# Fitting a helical minibinder to a DUF488 domain

How can a helix cover nonpolar side chains when charged groups, which are costly to take out of water, lie right beside them? That is the problem at this site on a DUF488 domain-containing protein from Coriobacteriia, where leucines and a tyrosine sit among lysines, an arginine and acidic residues.

Target sequence: MKLNVISAYETSAQEFFEQLEAWHVDMVVDIRLKNTNQLAGFTKLHDIEYFTHRILNANYAHDVEFSPATTTLAKYLDHQLTWEEYFAEYQKEMEERNAINDFIERYGEYDSVVLIGTATKKRRSHAEVLHELVESHLDSTVGIGTSSSTSILPS

Starting binder, 86 residues: MKELLKEVAKFLKMMSEMIDRQKKNLPSLIRQLQRAIKDFMENGSKENRDRVIDLIYSVTNTTIILEELGDILDYQLKEYAKQILQ

Predicted starting complex, target first:
Amino acid sequence: MKLNVISAYETSAQEFFEQLEAWHVDMVVDIRLKNTNQLAGFTKLHDIEYFTHRILNANYAHDVEFSPATTTLAKYLDHQLTWEEYFAEYQKEMEERNAINDFIERYGEYDSVVLIGTATKKRRSHAEVLHELVESHLDSTVGIGTSSSTSILPS
Amino acid sequence: MKELLKEVAKFLKMMSEMIDRQKKNLPSLIRQLQRAIKDFMENGSKENRDRVIDLIYSVTNTTIILEELGDILDYQLKEYAKQILQ
Repeated sequence: MKLNVISAYETSAQEFFEQLEAWHVDMVVDIRLKNTNQLAGFTKLHDIEYFTHRILNANYAHDVEFSPATTTLAKYLDHQLTWEEYFAEYQKEMEERNAINDFIERYGEYDSVVLIGTATKKRRSHAEVLHELVESHLDSTVGIGTSSSTSILPS
Repeated sequence: MKELLKEVAKFLKMMSEMIDRQKKNLPSLIRQLQRAIKDFMENGSKENRDRVIDLIYSVTNTTIILEELGDILDYQLKEYAKQILQ
């Protein structure tokens, strides 16, 4: 499984889907708490699912198990948490949910998976954290001949 | 039920305060951008250009945050409604 991250913000539909085509995405996992944001336009619930099927011939899932808790996200949006504090809180939430094992069970058989997150030019998102947690888990469980991204921490 | 409603009240207070803070923050950022534009018009340095660009993204990011706080409110209140109806 190859895993990439893309933001629903600050992009056109053309840029978004051309990047997913370049990655040969066969599974899109939308980890946004809500995907009905009017500013996201083409990434609205039924539209993003339809475009994923029609443009990429790929599967789509909106999976809030991998979304941050509402209070954690609100605090981060309100600048009460630094990126490092938000990273740590989200990681703790994913560990408490056993979310990394659930992610691998649901999506591990796809060749190219993309996470839809909420990064902007001013803000990093939980999709970056989930990416690092999944990559670290895969390195630790595969009987590694070479290490890749397993020990990378945020900053 | 009583504990659930206490949780809802705490959540509403938190969200109201966050939304109010961001609604105050947005006009402040707009004014800073207006000043940065004036400074760039007076001195076309890269530093002044970069300040204008940085503030543009600060303003747009704040508008995104306000919409996302609304999304959080919508999502969480609907979850509470499901729990109340149990």

Nothing here has been measured: all structures and effects on binding are computed predictions. Each variant is made from the best design so far and compared with it. Edited residues always belong to the binder, and the residues they touch belong to the target.

## 1. Positions 68 and 75

In the binder's second helix, Glu68 hydrogen-bonds to target Tyr9, touches Leu77 and forms a salt bridge with Arg123. Binder Tyr75 rests against Leu33 and Thr70. What happens with methionine in place of Glu68 and leucine in place of Tyr75?

Prediction: The variant ranks higher, and both edits are kept. Met68 lies against target Leu73, Leu77 and Thr118, while Leu75 retains Leu33. Target Arg123 now hydrogen-bonds to binder Asn61. A nonpolar chain may suit these leucines better than a carboxylate, though neither edit is tested alone.

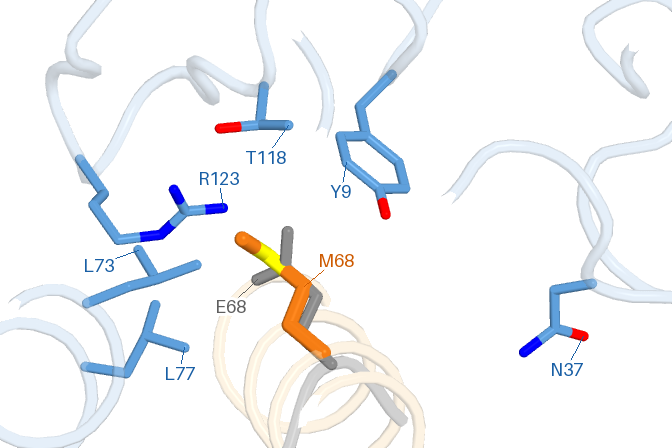
Methionine (orange) in place of Glu68 (gray), with target residues in blue, including Tyr9, Leu73, Leu77 and Arg123. These views use one predicted model apiece and draw its polar contacts as dashes; the discussion ignores those that don't recur across predictions.

## 2. Positions 60 and 76

On the same helix, Thr60 only grazes target Glu10, and Gln76 hydrogen-bonds to Thr70. How does the design fare with tyrosine in place of Thr60 and leucine in place of Gln76?

Prediction: It ranks far lower and is dropped. The binder cannot be placed reliably on the target, so its new contacts are unknown. Crowding by the ring and leucine's lack of a hydrogen-bonding side chain are both possible causes.

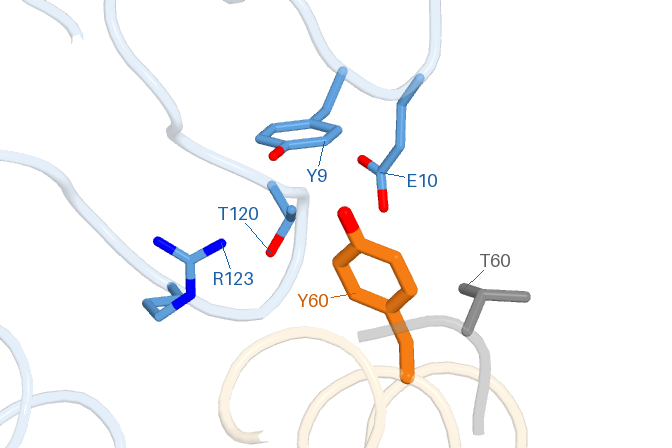
Tyrosine in place of Thr60, overlaid on the earlier design's pose, near target Tyr9, Glu10, Thr120 and Arg123.

## 3. Positions 18 and 25

In the first helix, Met18 touches target Ala74, Lys75 and Asp78, while Asn25 has no lasting partner. What comes of isoleucine in place of Met18 and arginine in place of Asn25?

Prediction: Predicted affinity rises, and both edits carry forward. Ile18 keeps Ala74 and Asp78, Arg25 hydrogen-bonds to target His79, and binder Gln22 gains a hydrogen bond to Asp78. Arginine's reach or isoleucine's lower flexibility could be responsible.

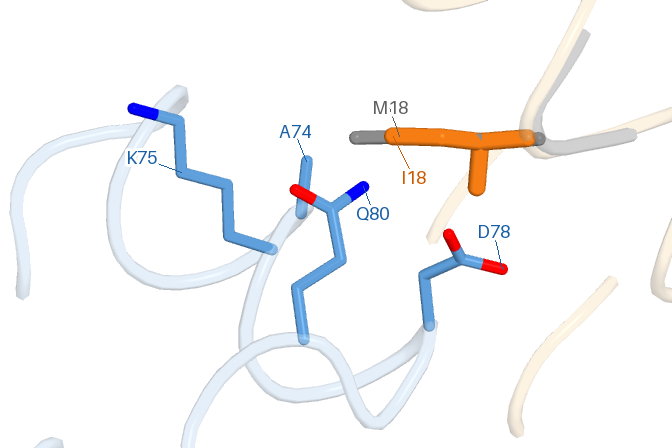
Isoleucine in place of Met18, beside target Ala74, Lys75 and Asp78.

## 4. Positions 22 and 72

Binder Gln22 now bonds to Asp78, and Ile72, in the second helix, nestles against target Thr70, Leu73 and Ala74. What is the effect of lysine in place of Gln22 and threonine in place of Ile72?

Prediction: The pair is predicted to be very harmful and is discarded. Lys22 hydrogen-bonds to target His79 and the Leu77 backbone, while Thr72 touches only Thr70. Lost nonpolar contact is a plausible cause, but the changed bonding at position 22 may contribute.

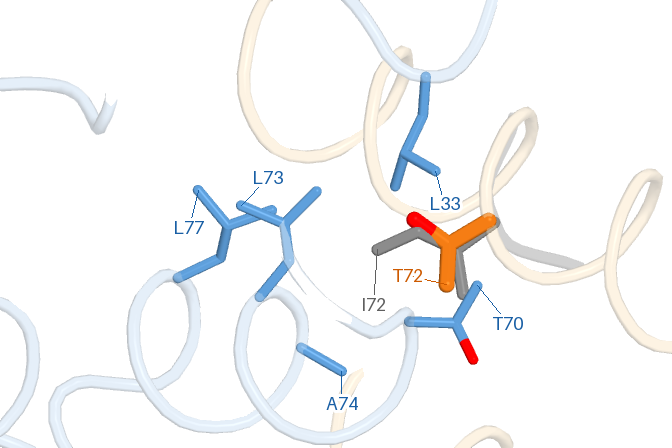
Threonine in place of Ile72, with target Thr70, Leu73 and Ala74.

## 5. Positions 27 and 61

Pro27, in the first helix, makes no persistent contact. Asn61, in the second, hydrogen-bonds to target Thr120 and Arg123 and touches Lys122. What follows from alanine in place of Pro27 and aspartate in place of Asn61?

Prediction: The variant ranks higher and becomes the best design so far. Asp61 keeps Thr120 and Lys122 and forms a salt bridge with Arg123. A negative charge probably suits this basic loop, while removing proline may separately steady the helix.

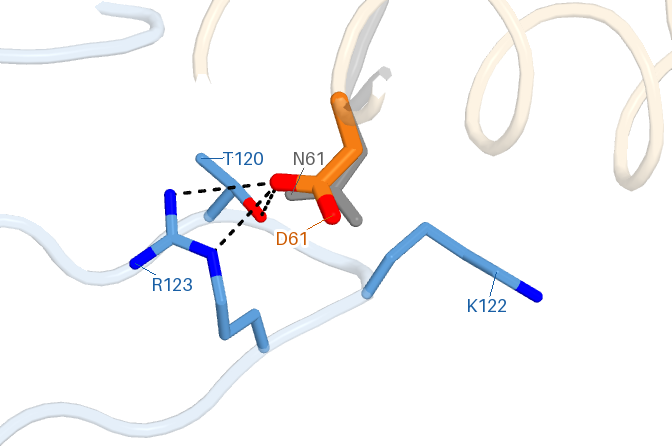
Aspartate in place of Asn61, with target Thr120, Lys122 and Arg123.

## 6. Positions 60 and 68

Binder Thr60 scarcely reaches Glu10, while Met68 contacts target Leu73, Leu77 and Thr118. What happens with histidine in place of Thr60 and tyrosine in place of Met68?

Prediction: Predicted affinity falls sharply, and neither edit is kept. His60 hydrogen-bonds to Glu10 and Tyr68 keeps methionine's partners, so the contacts do not explain the fall. Either ring may be hard to accommodate.

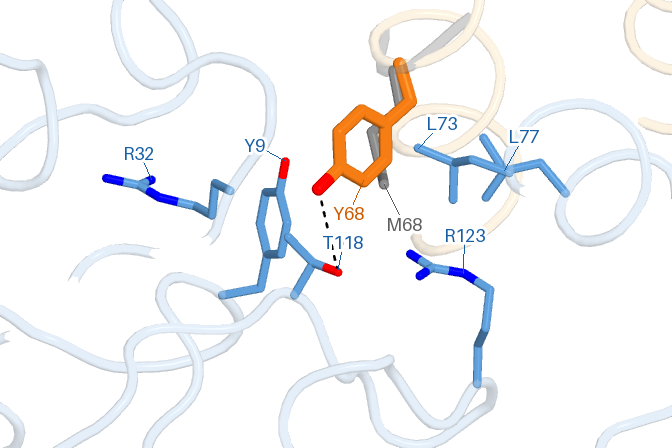
Tyrosine in place of Met68, among target Tyr9, Leu73, Leu77 and Thr118.

## 7. Positions 21 and 64

Arg21, in the first helix, forms a salt bridge with target Asp78, and Ile64, in the second, leans on Tyr9. How does a variant rank with methionine in place of Arg21 and leucine in place of Ile64?

Prediction: It ranks lower and is set aside. Leu64 still meets Tyr9, but Met21 hardly reaches Asp78. The missing salt bridge is the likelier cost.

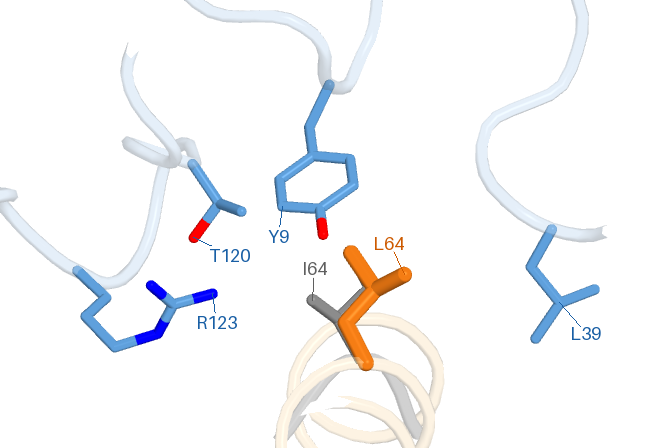
Leucine in place of Ile64, near target Tyr9 and Leu39.

## 8. Positions 22 and 64

Binder Gln22 hydrogen-bonds to Asp78, and Ile64 touches target Tyr9. What about asparagine in place of Gln22, again with leucine in place of Ile64?

Prediction: The pair is predicted to be harmless, but is not adopted. Both new residues keep the old contacts, and binder Arg25 gains a salt bridge with Asp78. Since leucine is tolerated here, the loss in variant 7 more probably comes from removing Arg21.

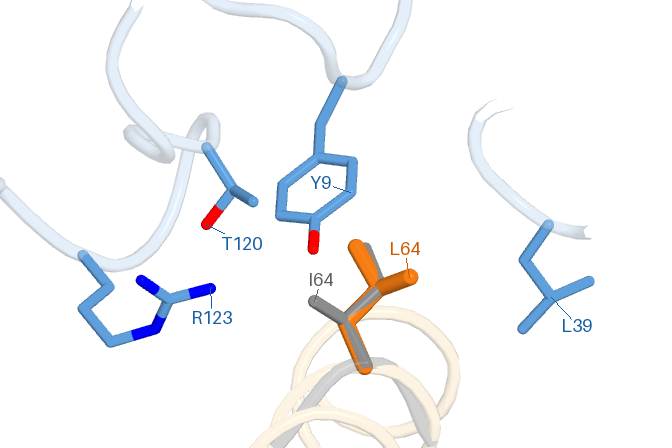
Leucine in place of Ile64, with target Tyr9, Leu39, Thr120 and Arg123.

## 9. Positions 54 and 69

In the second helix, Asp54 forms a salt bridge with target Lys122, and Leu69 sits against Ala74 and Leu77. What results from tyrosine in place of both Asp54 and Leu69?

Prediction: Predicted affinity falls, so the edits are dropped. Tyr54 touches Lys122 without pairing charges. Tyr69 keeps Leu77 and bonds to the Asp78 backbone but leaves Ala74, and binder Gln22 loses its bond to Asp78. Either the lost charge or the added bulk could explain this.

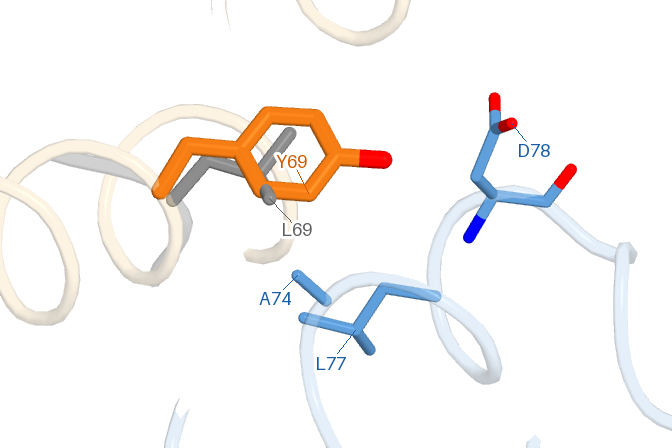
Tyrosine in place of Leu69, beside target Ala74, Leu77 and Asp78.

## 10. Positions 18 and 71

Binder Ile18 touches Ala74 and Asp78, while Asp71, in the second helix, has a salt bridge with target Lys34. What changes with arginine in place of Ile18 and glutamate in place of Asp71?

Prediction: The ranking is about the same, and the best design so far stands. Arg18 keeps isoleucine's partners and adds a salt bridge with Asp78. Glu71 still touches Lys34 but trades its salt bridge for a hydrogen bond to target Asn37. Gain and loss may cancel.

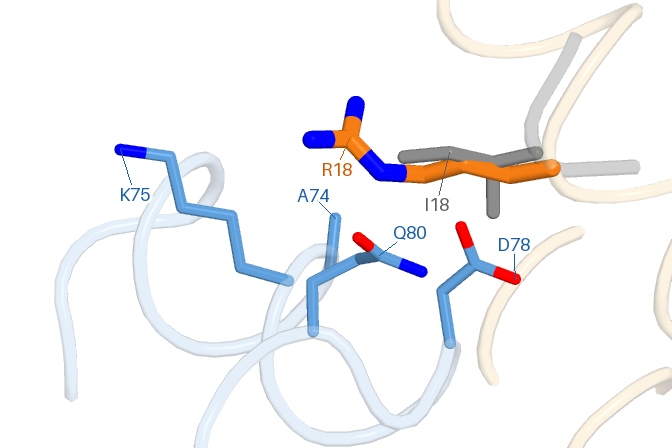
Arginine in place of Ile18, near target Ala74, Lys75 and Asp78.

## 11. Positions 18 and 57

Tyr57, in the second helix, lies along target Lys121 and Lys122, while Ile18 meets Ala74 and Asp78. What is the effect of valine in place of Ile18 and isoleucine in place of Tyr57?

Prediction: The pair is predicted to be harmful and is not kept. Ile57 still touches both lysines, whereas Val18 loses Ala74. Valine may be too short, although losing the aromatic ring could also matter.

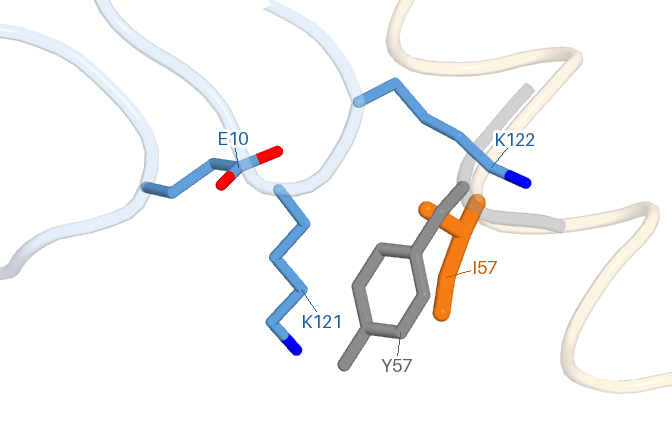
Isoleucine in place of Tyr57, with target Glu10, Lys121 and Lys122.

## 12. Positions 25 and 67

Binder Arg25 bonds to His79. Glu67, in the second helix, touches target Asn37 and Leu39 and hydrogen-bonds to the backbone of Gln38 and Leu39. How does the design respond to histidine in place of Arg25 and aspartate in place of Glu67?

Prediction: Predicted affinity holds roughly steady, and the edits are left behind. His25 only brushes His79, and the shorter Asp67 bonds to Asn37 instead. The original hydrogen bonds therefore seem replaceable.

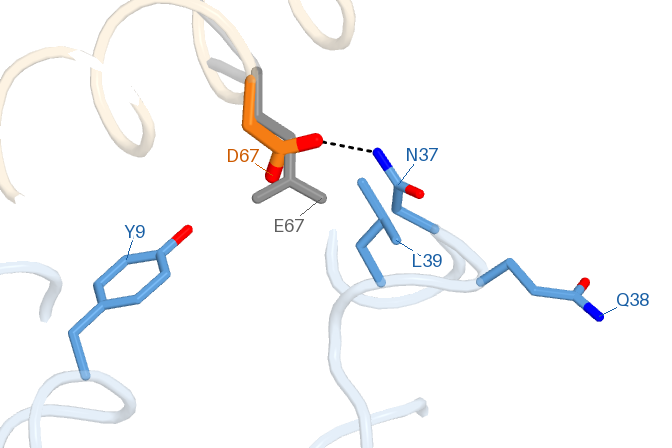
Aspartate in place of Glu67, beside target Asn37, Gln38 and Leu39.

## 13. Positions 57 and 61

Binder Tyr57 touches Lys121 and Lys122, and Asp61 engages Thr120, Lys122 and Arg123 in the same target loop. What comes of glutamine in place of Tyr57 and glutamate in place of Asp61?

Prediction: The edits are predicted to be harmless, though neither carries forward. Gln57 touches only Lys122, while Glu61 preserves the Thr120 hydrogen bond and Arg123 salt bridge. The loop appears to accept an acid of either length.

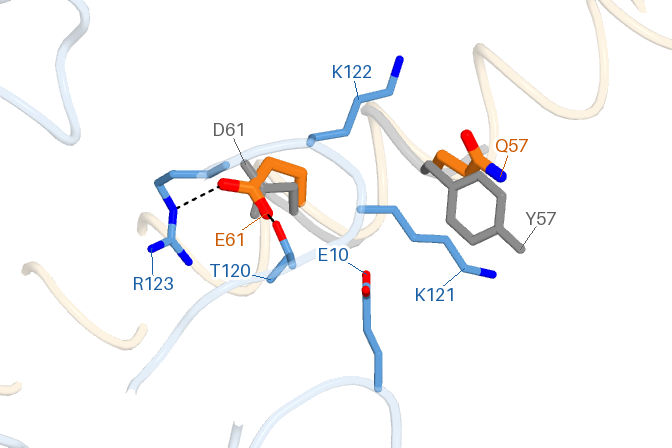
Glutamate in place of Asp61 and glutamine in place of Tyr57, with target Thr120, Lys121, Lys122 and Arg123.

## 14. Positions 14 and 75

Met14, in the first helix, just skims target Thr71, and Leu75 rests on Leu33. What happens with phenylalanine in place of both Met14 and Leu75?

Prediction: The variant ranks about level and is not adopted. Phe14 reaches target Thr71, Ala74 and Lys75, and Phe75 touches Leu33 and Thr70. The wider contact brings no clear gain, perhaps because these positions are peripheral.

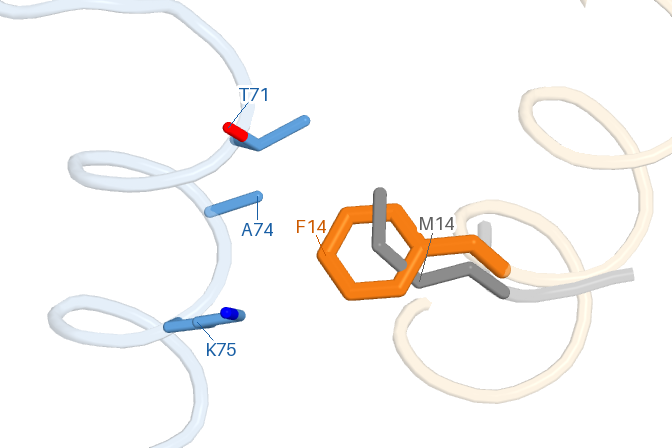
Phenylalanine in place of Met14, near target Thr71, Ala74 and Lys75.

## 15. Positions 57 and 61

Binder Tyr57 still lies along Lys121 and Lys122, and Asp61 bonds to target Thr120 and Arg123. What follows from glutamate in place of Tyr57 and valine in place of Asp61?

Prediction: Predicted affinity falls steeply, and the variant is discarded. Glu57 makes little contact with the lysines, and Val61 touches only Lys122. Comparison with variant 13 suggests that the polar bonds at position 61 matter, though Glu57 may share the blame.

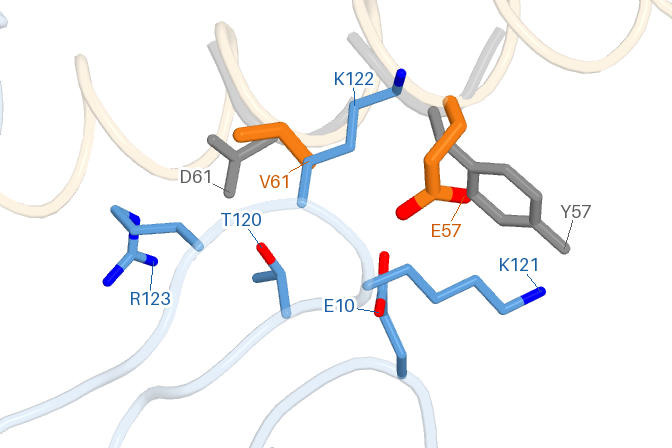
Valine in place of Asp61 and glutamate in place of Tyr57, with target Thr120, Lys121, Lys122 and Arg123.

## What this target wants from a binder

The best design overall is variant 5, which carries Ile18, Arg25, Ala27, Asp61, Met68 and Leu75. It ranks far higher than the start, and its interface is predicted with confidence.

Final sequence: MKELLKEVAKFLKMMSEIIDRQKKRLASLIRQLQRAIKDFMENGSKENRDRVIDLIYSVTDTTIILEMLGDILDLQLKEYAKQILQ

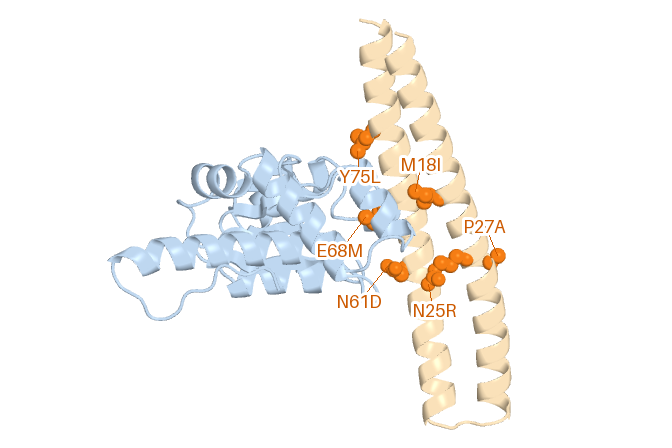
The final complex, with the target pale blue, the binder pale orange and side chains that differ from the start as orange spheres.

The predictions favor a nonpolar center on the binder's second helix, where Ile65, Met68, Leu69 and Ile72 together cover target Leu73, Ala74 and Leu77. Around it they favor complementary charges: an acid at binder position 61 for Arg123, Asp54 for Lys122, and Arg21 on the first helix for Asp78. Position 18 seems to need enough length to reach target Ala74, and position 22 accepts either amide. Binder positions 14, 25, 64, 67, 71 and 75 appear more permissive.

Because the edits come in pairs, the warnings are inferences. The predictions argue against rings at binder position 60, tyrosine at 54, 68 or 69, a small polar residue at 72, and nonpolar replacements for the charges at 21 and 61.